The target is an unannotated protein from a freshwater metagenome, possibly just one domain of it: MSDVNLARIIKDGEQIYVQPLMPIASAHITVKRSGPININRATISDFDSLPGVGPVIAARIFSYRKTNGPFMSVEDLQKVSGIGIAKFAQLKNQVSV

The starting binder is a nanobody, numbered sequentially along its chain: QVQLQESGGGLVQPGGSLRLSCIASGRTFSSMMLGWFRQVPGKERTFVSGIWWSGNETYYVNSVKGRFTISRDRAKNTVYLQMNSLKPEDTAVYYCAARDRSEPEKYWGQGTQVTVSS

Predicted structure:
């Protein structure tokens, strides 16, 4: 891999997304990962997309945030009814604050 | 050991403005969020606005967006809530709050009354 021209897009020196690859059947590769969901900015629909979180728990997360203010850490999700240790373990790498 | 002291409450007509101040002391705040909650008699305290002490990121409950602005002055260890276009439903006791990311509980001030009435 050549990083010859990465400098043009790297303002902070990070690895970048070149274009390399295969086309693919791109259809096959989907997705994109926009990164972890920020739980202090997320909508109920965003929460519903998390593993182990359906519409009921998503609404609870949203209501908790509205009443108690922003989460200080992702672990604070465990203060929401229905998110215990096991469910948090499923989703902890897909959220951020 | 965080101590919070609010001031700036008072009586104001609908459409008016007030600025609340909260002086924080007792330790460094670099890992803390400071902010404001309000409480109407008979109901629980609910979030109004917050700001990370070490950043510029701010949060507001939807009912105050566009009317209230939170800010802080690091040299004075003070957080402000500028409240414009006040409505009767903004009437409440306003509490300054602070929470360290590493601790489960919030620190609270003693509250300042804001009354919006013609």
């Amino acid at each position: 891999m050549s990083d010859v021209n990465l400098a043009r897009i790297i303002k902070d020196g990070e690895q970048i997304y070149v274009q390399p690859l295969m086309p693919i059947a791109s259809a096959h590769i989907t997705v994109k990962r926009s990164g972890p969901i920020n739980i202090n900015r997320a909508t109920i629909s965003d929460f519903d997309s998390l593993p182990g979180v359906g519409p009921v728990i998503a609404a609870r997360i949203f209501s908790y945030r509205k009443t108690n203010g922003p989460f200080m850490s992702v672990e604070d999700l465990q203060k929401v009814s229905g998110i215990g240790i096991a469910k948090f373990a499923q989703l902890k790498n897909q959220v951020s604050v | 050991q965080v101590q919070l002291q609010e001031s700036g409450g008072g009586l104001v007509q609908p459409g008016g403005s007030l600025r609340l101040s909260c002086i924080a002391s007792g330790r460094t705040f670099s890992s803390m969020m400071l902010g404001w909650f309000r409480q109407v008699p008979g109901k629980e305290r609910t979030f109004v606005s917050g700001i990370w002490w070490s950043g510029n990121e701010t949060y507001y409950v939807n009912s105050v967006k566009g009317r209230f602005t939170i800010s802080r002055d690091r040299a004075k260890n003070t957080v402000y809530l500028q409240m414009n276009s006040l409505k009767p439903e903004d009437t409440a006791v306003y509490y300054c709050a602070a929470r360290d990311r590493s601790e489960p509980e919030k620190y609270w001030g003693q509250g300042t009354q804001v009354t919006v009435s013609s």

All the structures here, and every rise, fall or lack of change in binding, are computational estimates, not measurements.

What verdict describes the predicted effect of Ser31Asp/Thr58Leu/Arg99Gly/Asp100Ala on binding? Decline, and a steep one. In the parent, the best design so far, CDR3 residue Arg99 lies against the target's Met72 and forms a salt bridge with its Asp76, neither of which glycine can do. The binder's Thr58, in CDR2, makes a backbone hydrogen bond to target Arg41, while its Ser31 and Asp100 only graze Met72. The candidate has no reliable pose, so the replacements cannot be judged separately.

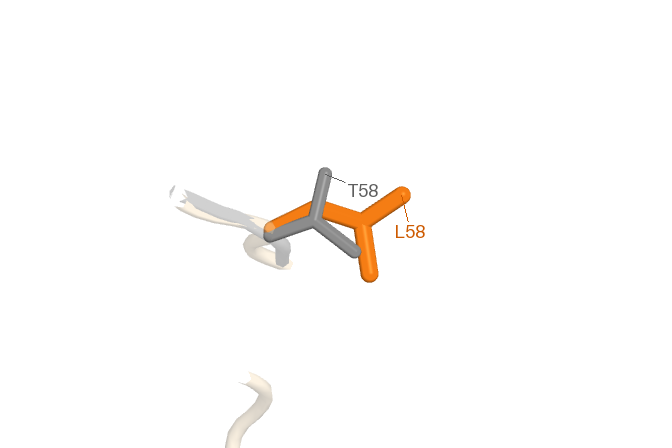
Thr58Leu is laid onto the parent's pose with no target residue near enough to draw; in close-ups, old side chains are gray, new ones orange and target residues blue. Only one of the repeated predictions is pictured each time, with dashes for its possible hydrogen bonds; a bond that most other predictions lack is treated as absent in the text.

True or false: with Phe29Asp/Glu103Ile/Lys106Pro, the binder is predicted to bind less well than the parent? False; it is predicted to bind better, and becomes the new parent. None of the new residues, in CDR1 and CDR3, steadily touches the target, and the old Lys106 only brushed target Asn68. Elsewhere, the binder's Arg99 gains a hydrogen bond to the backbone of target Pro70, giving up its salt bridge with Asp76 but also escaping the like charge of Lys79. The replacements may help indirectly by reshaping CDR3.

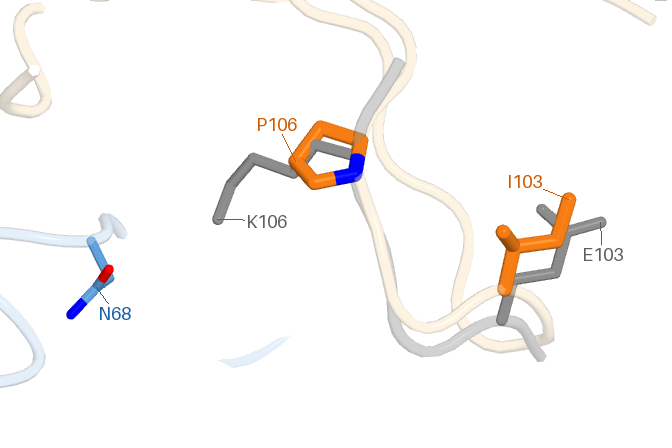
Lys106Pro and Glu103Ile are shown with target Asn68.

What happens to predicted binding if we go with Asp29Ser/Asn56Asp/Ile103Leu/Pro106Ile? It gets much weaker. None of these positions has a lasting target contact before or after, and the binder's Arg101 even gains a hydrogen bond to the backbone of target Met72. The contacts do not explain this result.

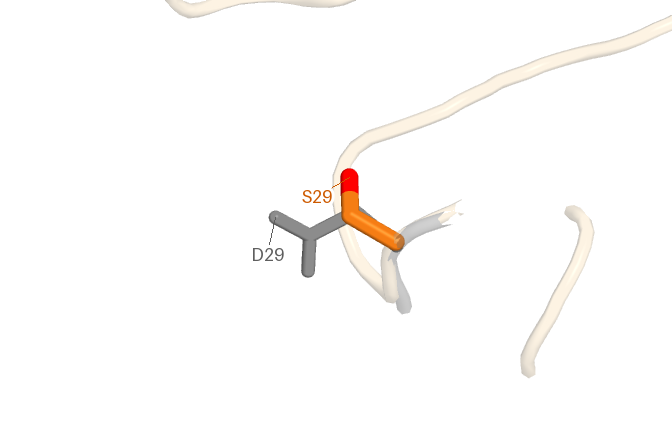
Asp29Ser is shown with no target residue close enough to draw.

What is the computed consequence of Glu57Asn/Arg99Leu/Arg101Tyr? Decline, a large one, with no dependable pose. In the parent, Arg99 and Arg101 both rest on target Met72, and Glu57 now only skims target Arg41. Leucine could offer methionine a hydrophobic surface, but its side chain cannot donate a hydrogen bond to the backbone of target Pro70, which may be part of the cost.

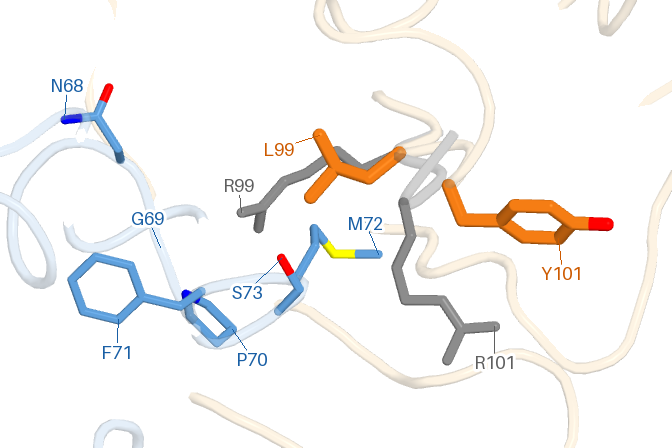
Arg101Tyr and Arg99Leu are laid onto the parent's pose beside target residues Asn68 through Ser73.

Is it true that Glu57Met/Tyr59Pro/Arg99Gln/Pro104Thr is expected to bind less well than the parent? True, far less well, and its placement is uncertain. The parent's Tyr59, in CDR2, spreads its ring across target Asn40, Arg41 and Pro70, a span proline cannot cover. Glutamine at 99 can donate hydrogen bonds but is shorter than arginine and uncharged. The binder's Glu57 and Pro104 have little direct contact to lose.

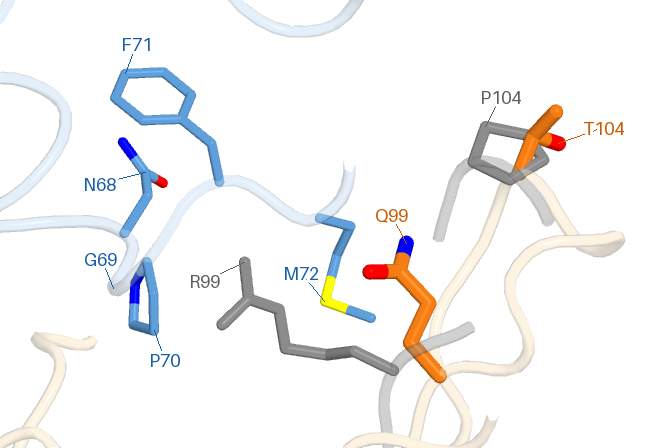
Arg99Gln and Pro104Thr are overlaid on the parent's pose with target residues Asn68 through Met72.

How does modelled binding respond to Glu57Asp/Arg99Glu/Asp100Ser/Pro104Gly? It falls sharply, and no convincing complex emerges. Glutamate reverses the charge at binder position 99 and cannot donate the hydrogen bond that Arg99 gives to the target's Pro70 backbone. The other replaced residues meet the target only lightly, though exchanging Pro104 for glycine may also loosen CDR3.

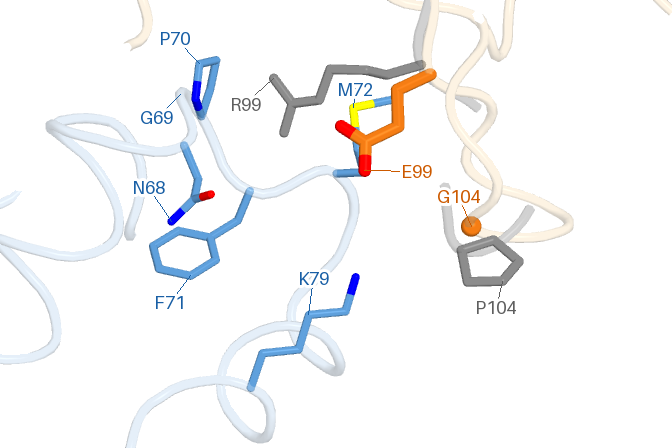
Arg99Glu and Pro104Gly are placed on the parent's pose near target Asn68 through Met72 and Lys79.

Which verdict sums up the prediction for Ser31Gly/Tyr59Arg/Arg99Lys/Pro104Leu? Decline, again large and without a trustworthy pose. Lysine keeps the positive charge at binder position 99 but lacks arginine's flat, branched hydrogen-bonding tip. Meanwhile, arginine at 59 would put a positive charge beside target Arg41, where tyrosine fitted. Either change could be responsible, so this is no clean test of lysine.

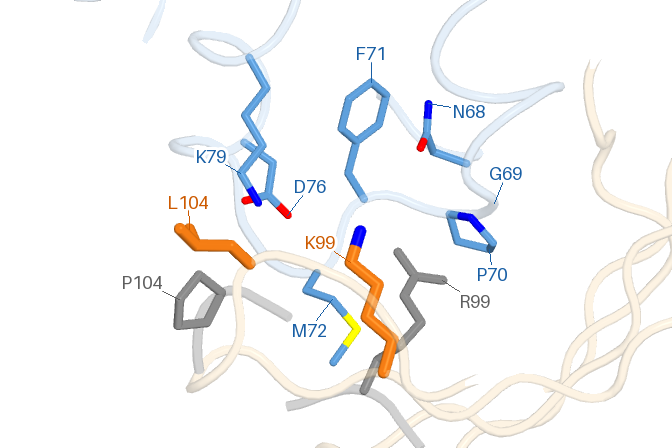
Arg99Lys and Pro104Leu appear with target Asn68 through Met72, Asp76 and Lys79.

True or false: Tyr59Phe/Arg99Thr/Arg101Lys weakens predicted binding? True, and severely, leaving the pose unresolved. Phenylalanine retains the ring that the parent lays on target Asn40, Arg41 and Pro70, and lysine retains the charge of the binder's Arg101. The most drastic replacement, and so the likeliest suspect, is threonine at 99, probably too short to reach both target Pro70 and Met72.

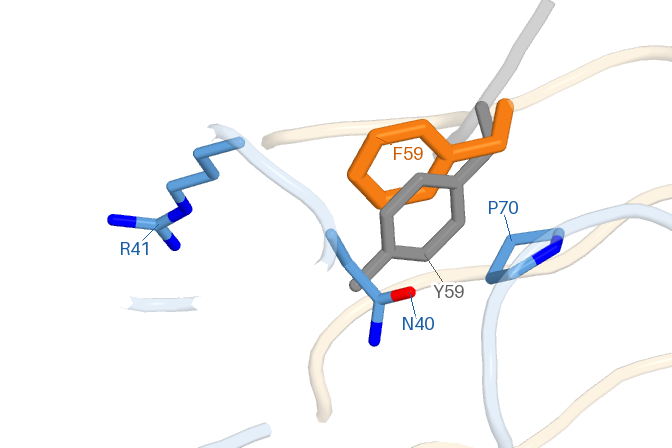
Tyr59Phe is shown with target Asn40, Arg41 and Pro70.

What should we expect of binding with Gly55Ser/Glu57Asp/Arg99Ser/Ser102Tyr? It is predicted to be far weaker, with no settled pose. In the parent, Gly55 and Ser102 make no steady target contact and Glu57 makes very little. That points toward the binder's Arg99, whose long reach to target Pro70 and Met72 a small serine is unlikely to reproduce.

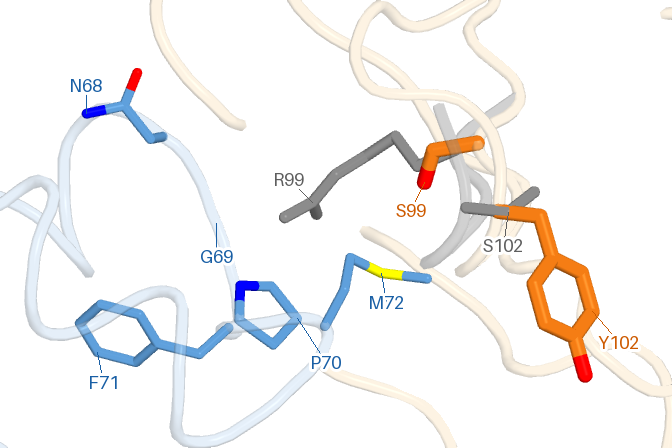
Arg99Ser and Ser102Tyr are superimposed on the parent's pose beside target Asn68 through Met72.

What is the forecast for binding with Tyr59Thr/Arg99Phe/Pro104Asp? Decline, a heavy one, with no credible pose. Aromatic rings often suit methionine, but phenylalanine at binder position 99 cannot supply the hydrogen bond to target Pro70. Threonine at 59 also removes the ring covering target Asn40, Arg41 and Pro70. Aspartate at 104 might in principle attract target Lys79, which Pro104 brushes, but nothing here shows that it does.

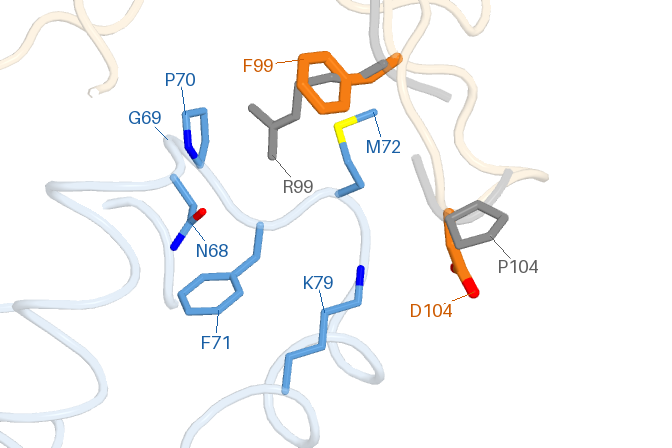
Arg99Phe and Pro104Asp are laid onto the parent's pose with target Asn68 through Met72 and Lys79.

Would it be true to say that Glu57Lys/Tyr59Asp/Arg99Glu/Pro104Gly falls short of the parent in predicted binding? True, far short, and it cannot be placed with confidence. Lysine at 57 would bring a like charge near target Arg41. The binder also gives up both Tyr59 and Arg99, its side chains that meet target Pro70 from CDR2 and CDR3, so several plausible causes coincide.

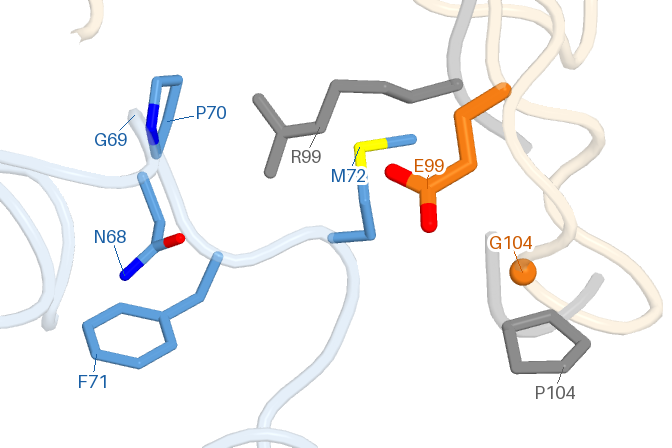
Arg99Glu and Pro104Gly are overlaid on the parent's pose beside target Asn68 through Met72.

What happens to computed binding if we choose Thr28Ile/Asn56Asp/Glu57Asp/Ser102Arg? It improves, and this candidate becomes the parent. Where the binder's Glu57 only skimmed target Arg41, Asp57 forms a salt bridge with it, perhaps because the shorter side chain positions the charge better in this pose. The other new residues have no steady target contact. The bridge is the visible gain, though it cannot take sole credit. Glu57Asp appeared earlier only alongside the loss of Arg99, which may have masked any benefit.

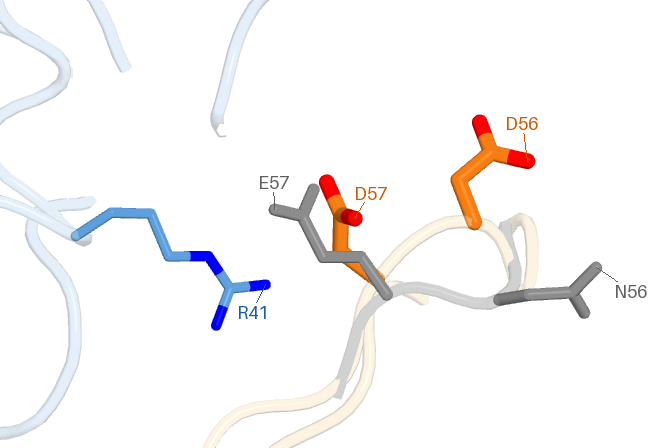
Glu57Asp and Asn56Asp are shown with target Arg41.

What does Asp57Glu/Thr58Pro/Tyr59Trp/Arg99Met do to predicted binding? Decline, by a wide margin and with the pose in doubt. The candidate alters the whole CDR2 stretch that holds target Arg41: it lengthens the salt-bridging side chain, constrains the hydrogen-bonding backbone with proline and enlarges the ring. Methionine at 99 is long but cannot donate a hydrogen bond to target Pro70. Any of these could contribute.

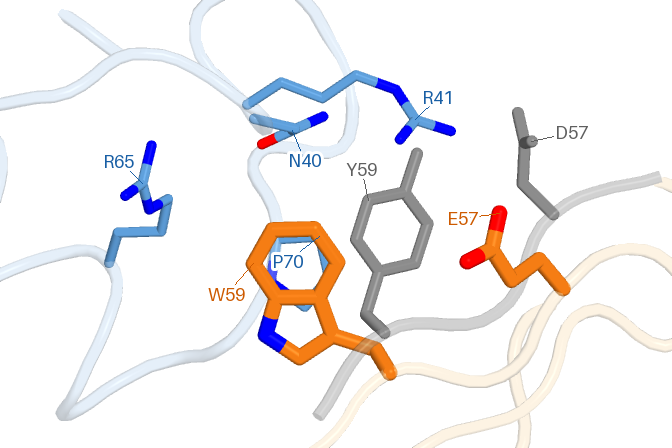
Tyr59Trp and Asp57Glu appear with target Asn40, Arg41, Arg65 and Pro70.

True or false: with Thr58Gln/Tyr59Asp/Asp100Val, modelled binding no longer matches the parent's? True, it is far weaker, although a pose survives. Binder position 58 loses its backbone hydrogen bond to target Arg41. Asp59 still touches target Pro70 but not Asn40 or Arg41, despite a charge that could attract arginine. The framework's Val61 also leaves target Lys66, while Val100 grazes Met72 as before. Keeping the binder's Arg99 is evidently not enough, and the broad contact of Tyr59 probably matters too.

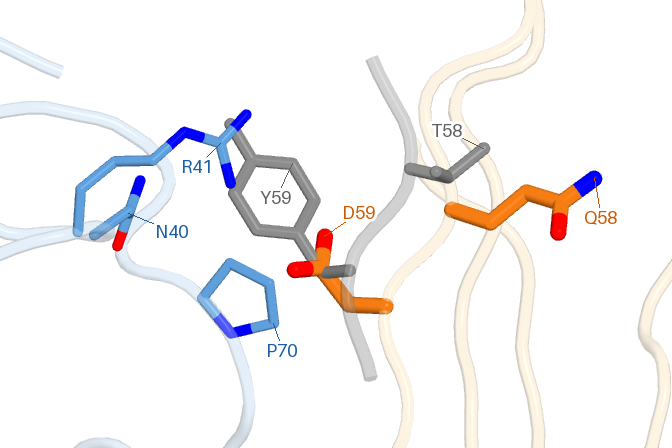
Tyr59Asp and Thr58Gln are shown with target Asn40, Arg41 and Pro70.

Where does predicted binding go with Arg99Gln/Asp100Ser/Pro104Gly? It drops a long way, and no reliable pose is found. CDR2 is untouched, and the parent's Asp100 and Pro104 only brush target Met72 and Lys79. Losing the hold of Arg99 on target Pro70 and Met72 is the simplest explanation, although a more flexible CDR3 could add to it.

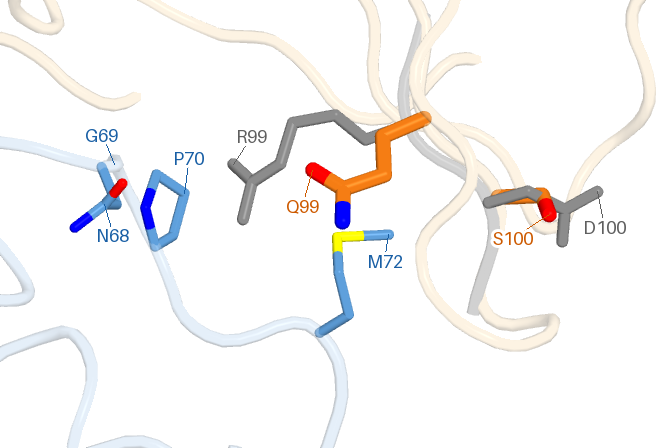
Arg99Gln and Asp100Ser appear with target Asn68, Gly69, Pro70 and Met72.

What word captures the expected effect of Ser31Gly/Asp57Leu/Thr58Lys on binding? Decline, clear but more moderate. The binder's Leu57 cannot form the salt bridge, Lys58 loses the backbone hydrogen bond, and Tyr59 slips off target Arg41 as well. The framework shifts too: Phe47 leaves target Asn68 and moves its backbone hydrogen bond from target Thr67 to Lys66, which the binder's Thr46 now touches. Gly31 grazes target Met72 just as serine did. Releasing Arg41 seems to let the binder slide into a poorer fit.

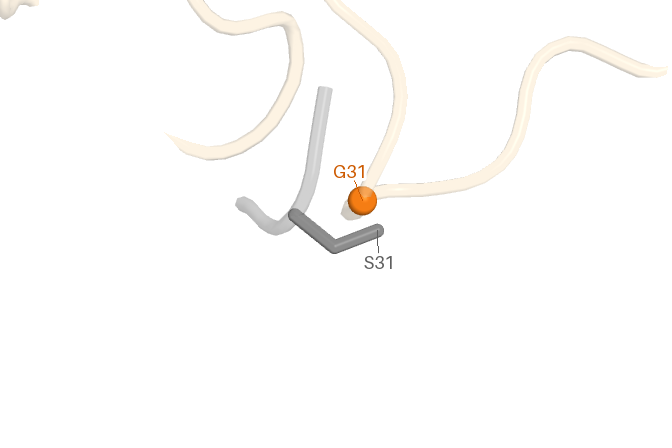
Ser31Gly is shown with no target residue near enough to draw.

Is it true or false that Gly55Ser/Arg99Glu/Arg102Tyr is computed to bind less well than the parent? True, much less well, with no dependable pose. The parent's Gly55 and Arg102 have no lasting target contact, so Arg99 is the only interface residue replaced. This strengthens the inference that its contacts with target Pro70 and Met72 are central, though indirect effects of the other replacements remain possible.

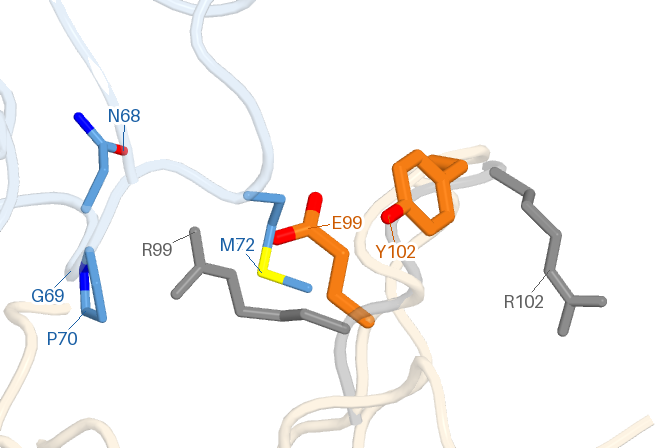
Arg99Glu and Arg102Tyr are placed on the parent's pose near target Asn68, Gly69, Pro70 and Met72.

What becomes of predicted binding if we take Ser31Ile/Thr58Glu/Tyr59Met/Arg99His? It weakens greatly, and the pose is again uncertain. Histidine at 99 can donate a hydrogen bond but lacks arginine's reach and is usually uncharged. The binder also loses the Tyr59 ring and alters Thr58, both of which meet target Arg41, so the cause may lie in more than one loop.

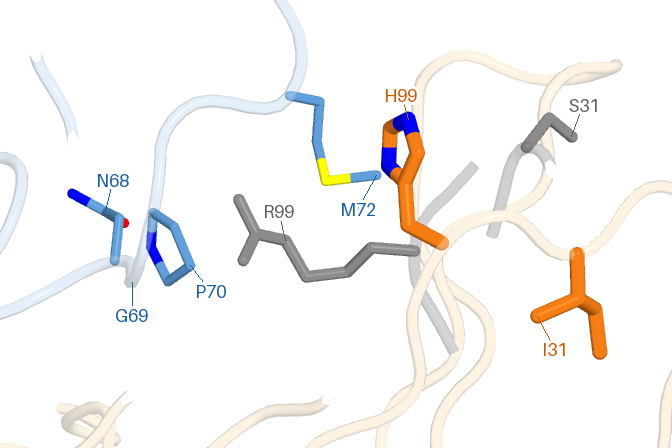
Arg99His and Ser31Ile are overlaid on the parent's pose with target Asn68, Gly69, Pro70 and Met72.

The best design overall carries Phe29Asp/Glu103Ile/Lys106Pro together with Thr28Ile/Asn56Asp/Glu57Asp/Ser102Arg. It has a confidently modelled interface and is predicted to bind far better than the starting nanobody.

Its sequence is: QVQLQESGGGLVQPGGSLRLSCIASGRIDSSMMLGWFRQVPGKERTFVSGIWWSGDDTYYVNSVKGRFTISRDRAKNTVYLQMNSLKPEDTAVYYCAARDRRIPEPYWGQGTQVTVSS

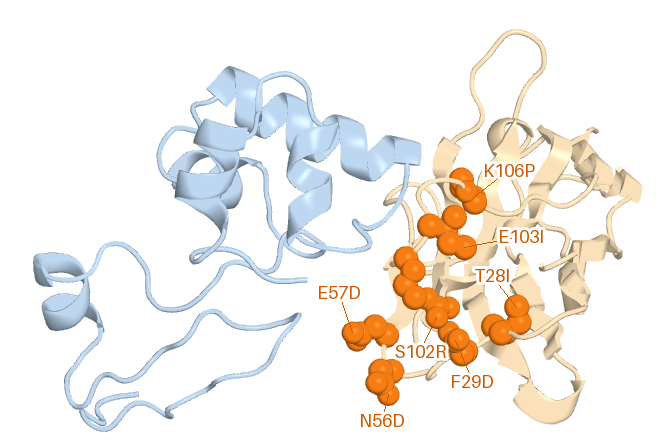
The whole final complex shows the target in pale blue and the binder in pale orange, with side chains that differ from the start as orange spheres.

The predictions favor a binder that covers the target's loop around Pro70 and Met72 while holding its Arg41. Arginine at binder position 99 appears most important, lying against Met72 and hydrogen bonding to the Pro70 backbone. Every candidate that replaces it loses a reliable pose, though none replaces it alone. The binder's Met33, Trp52 and Arg101 add further cover over Met72.

At target Arg41, the favored arrangement is a short acidic side chain at binder position 57, threonine at 58 with its backbone hydrogen bond, and a broad aromatic ring, Tyr59, that also reaches target Asn40 and Pro70. The framework's hydrophobic Phe37, Phe47 and Val61 meet the target from helical Lys66 to loop residue Pro70, with Phe47 bonded backbone to backbone with Thr67. No candidate replaces them, so their preferences are untested.

The predictions argue against replacing the binder's Arg99, shrinking its Tyr59 or disturbing the CDR2 contacts with target Arg41. They also caution against treating residues outside the interface as free to change, since such replacements accompany both predicted gains and a large predicted loss.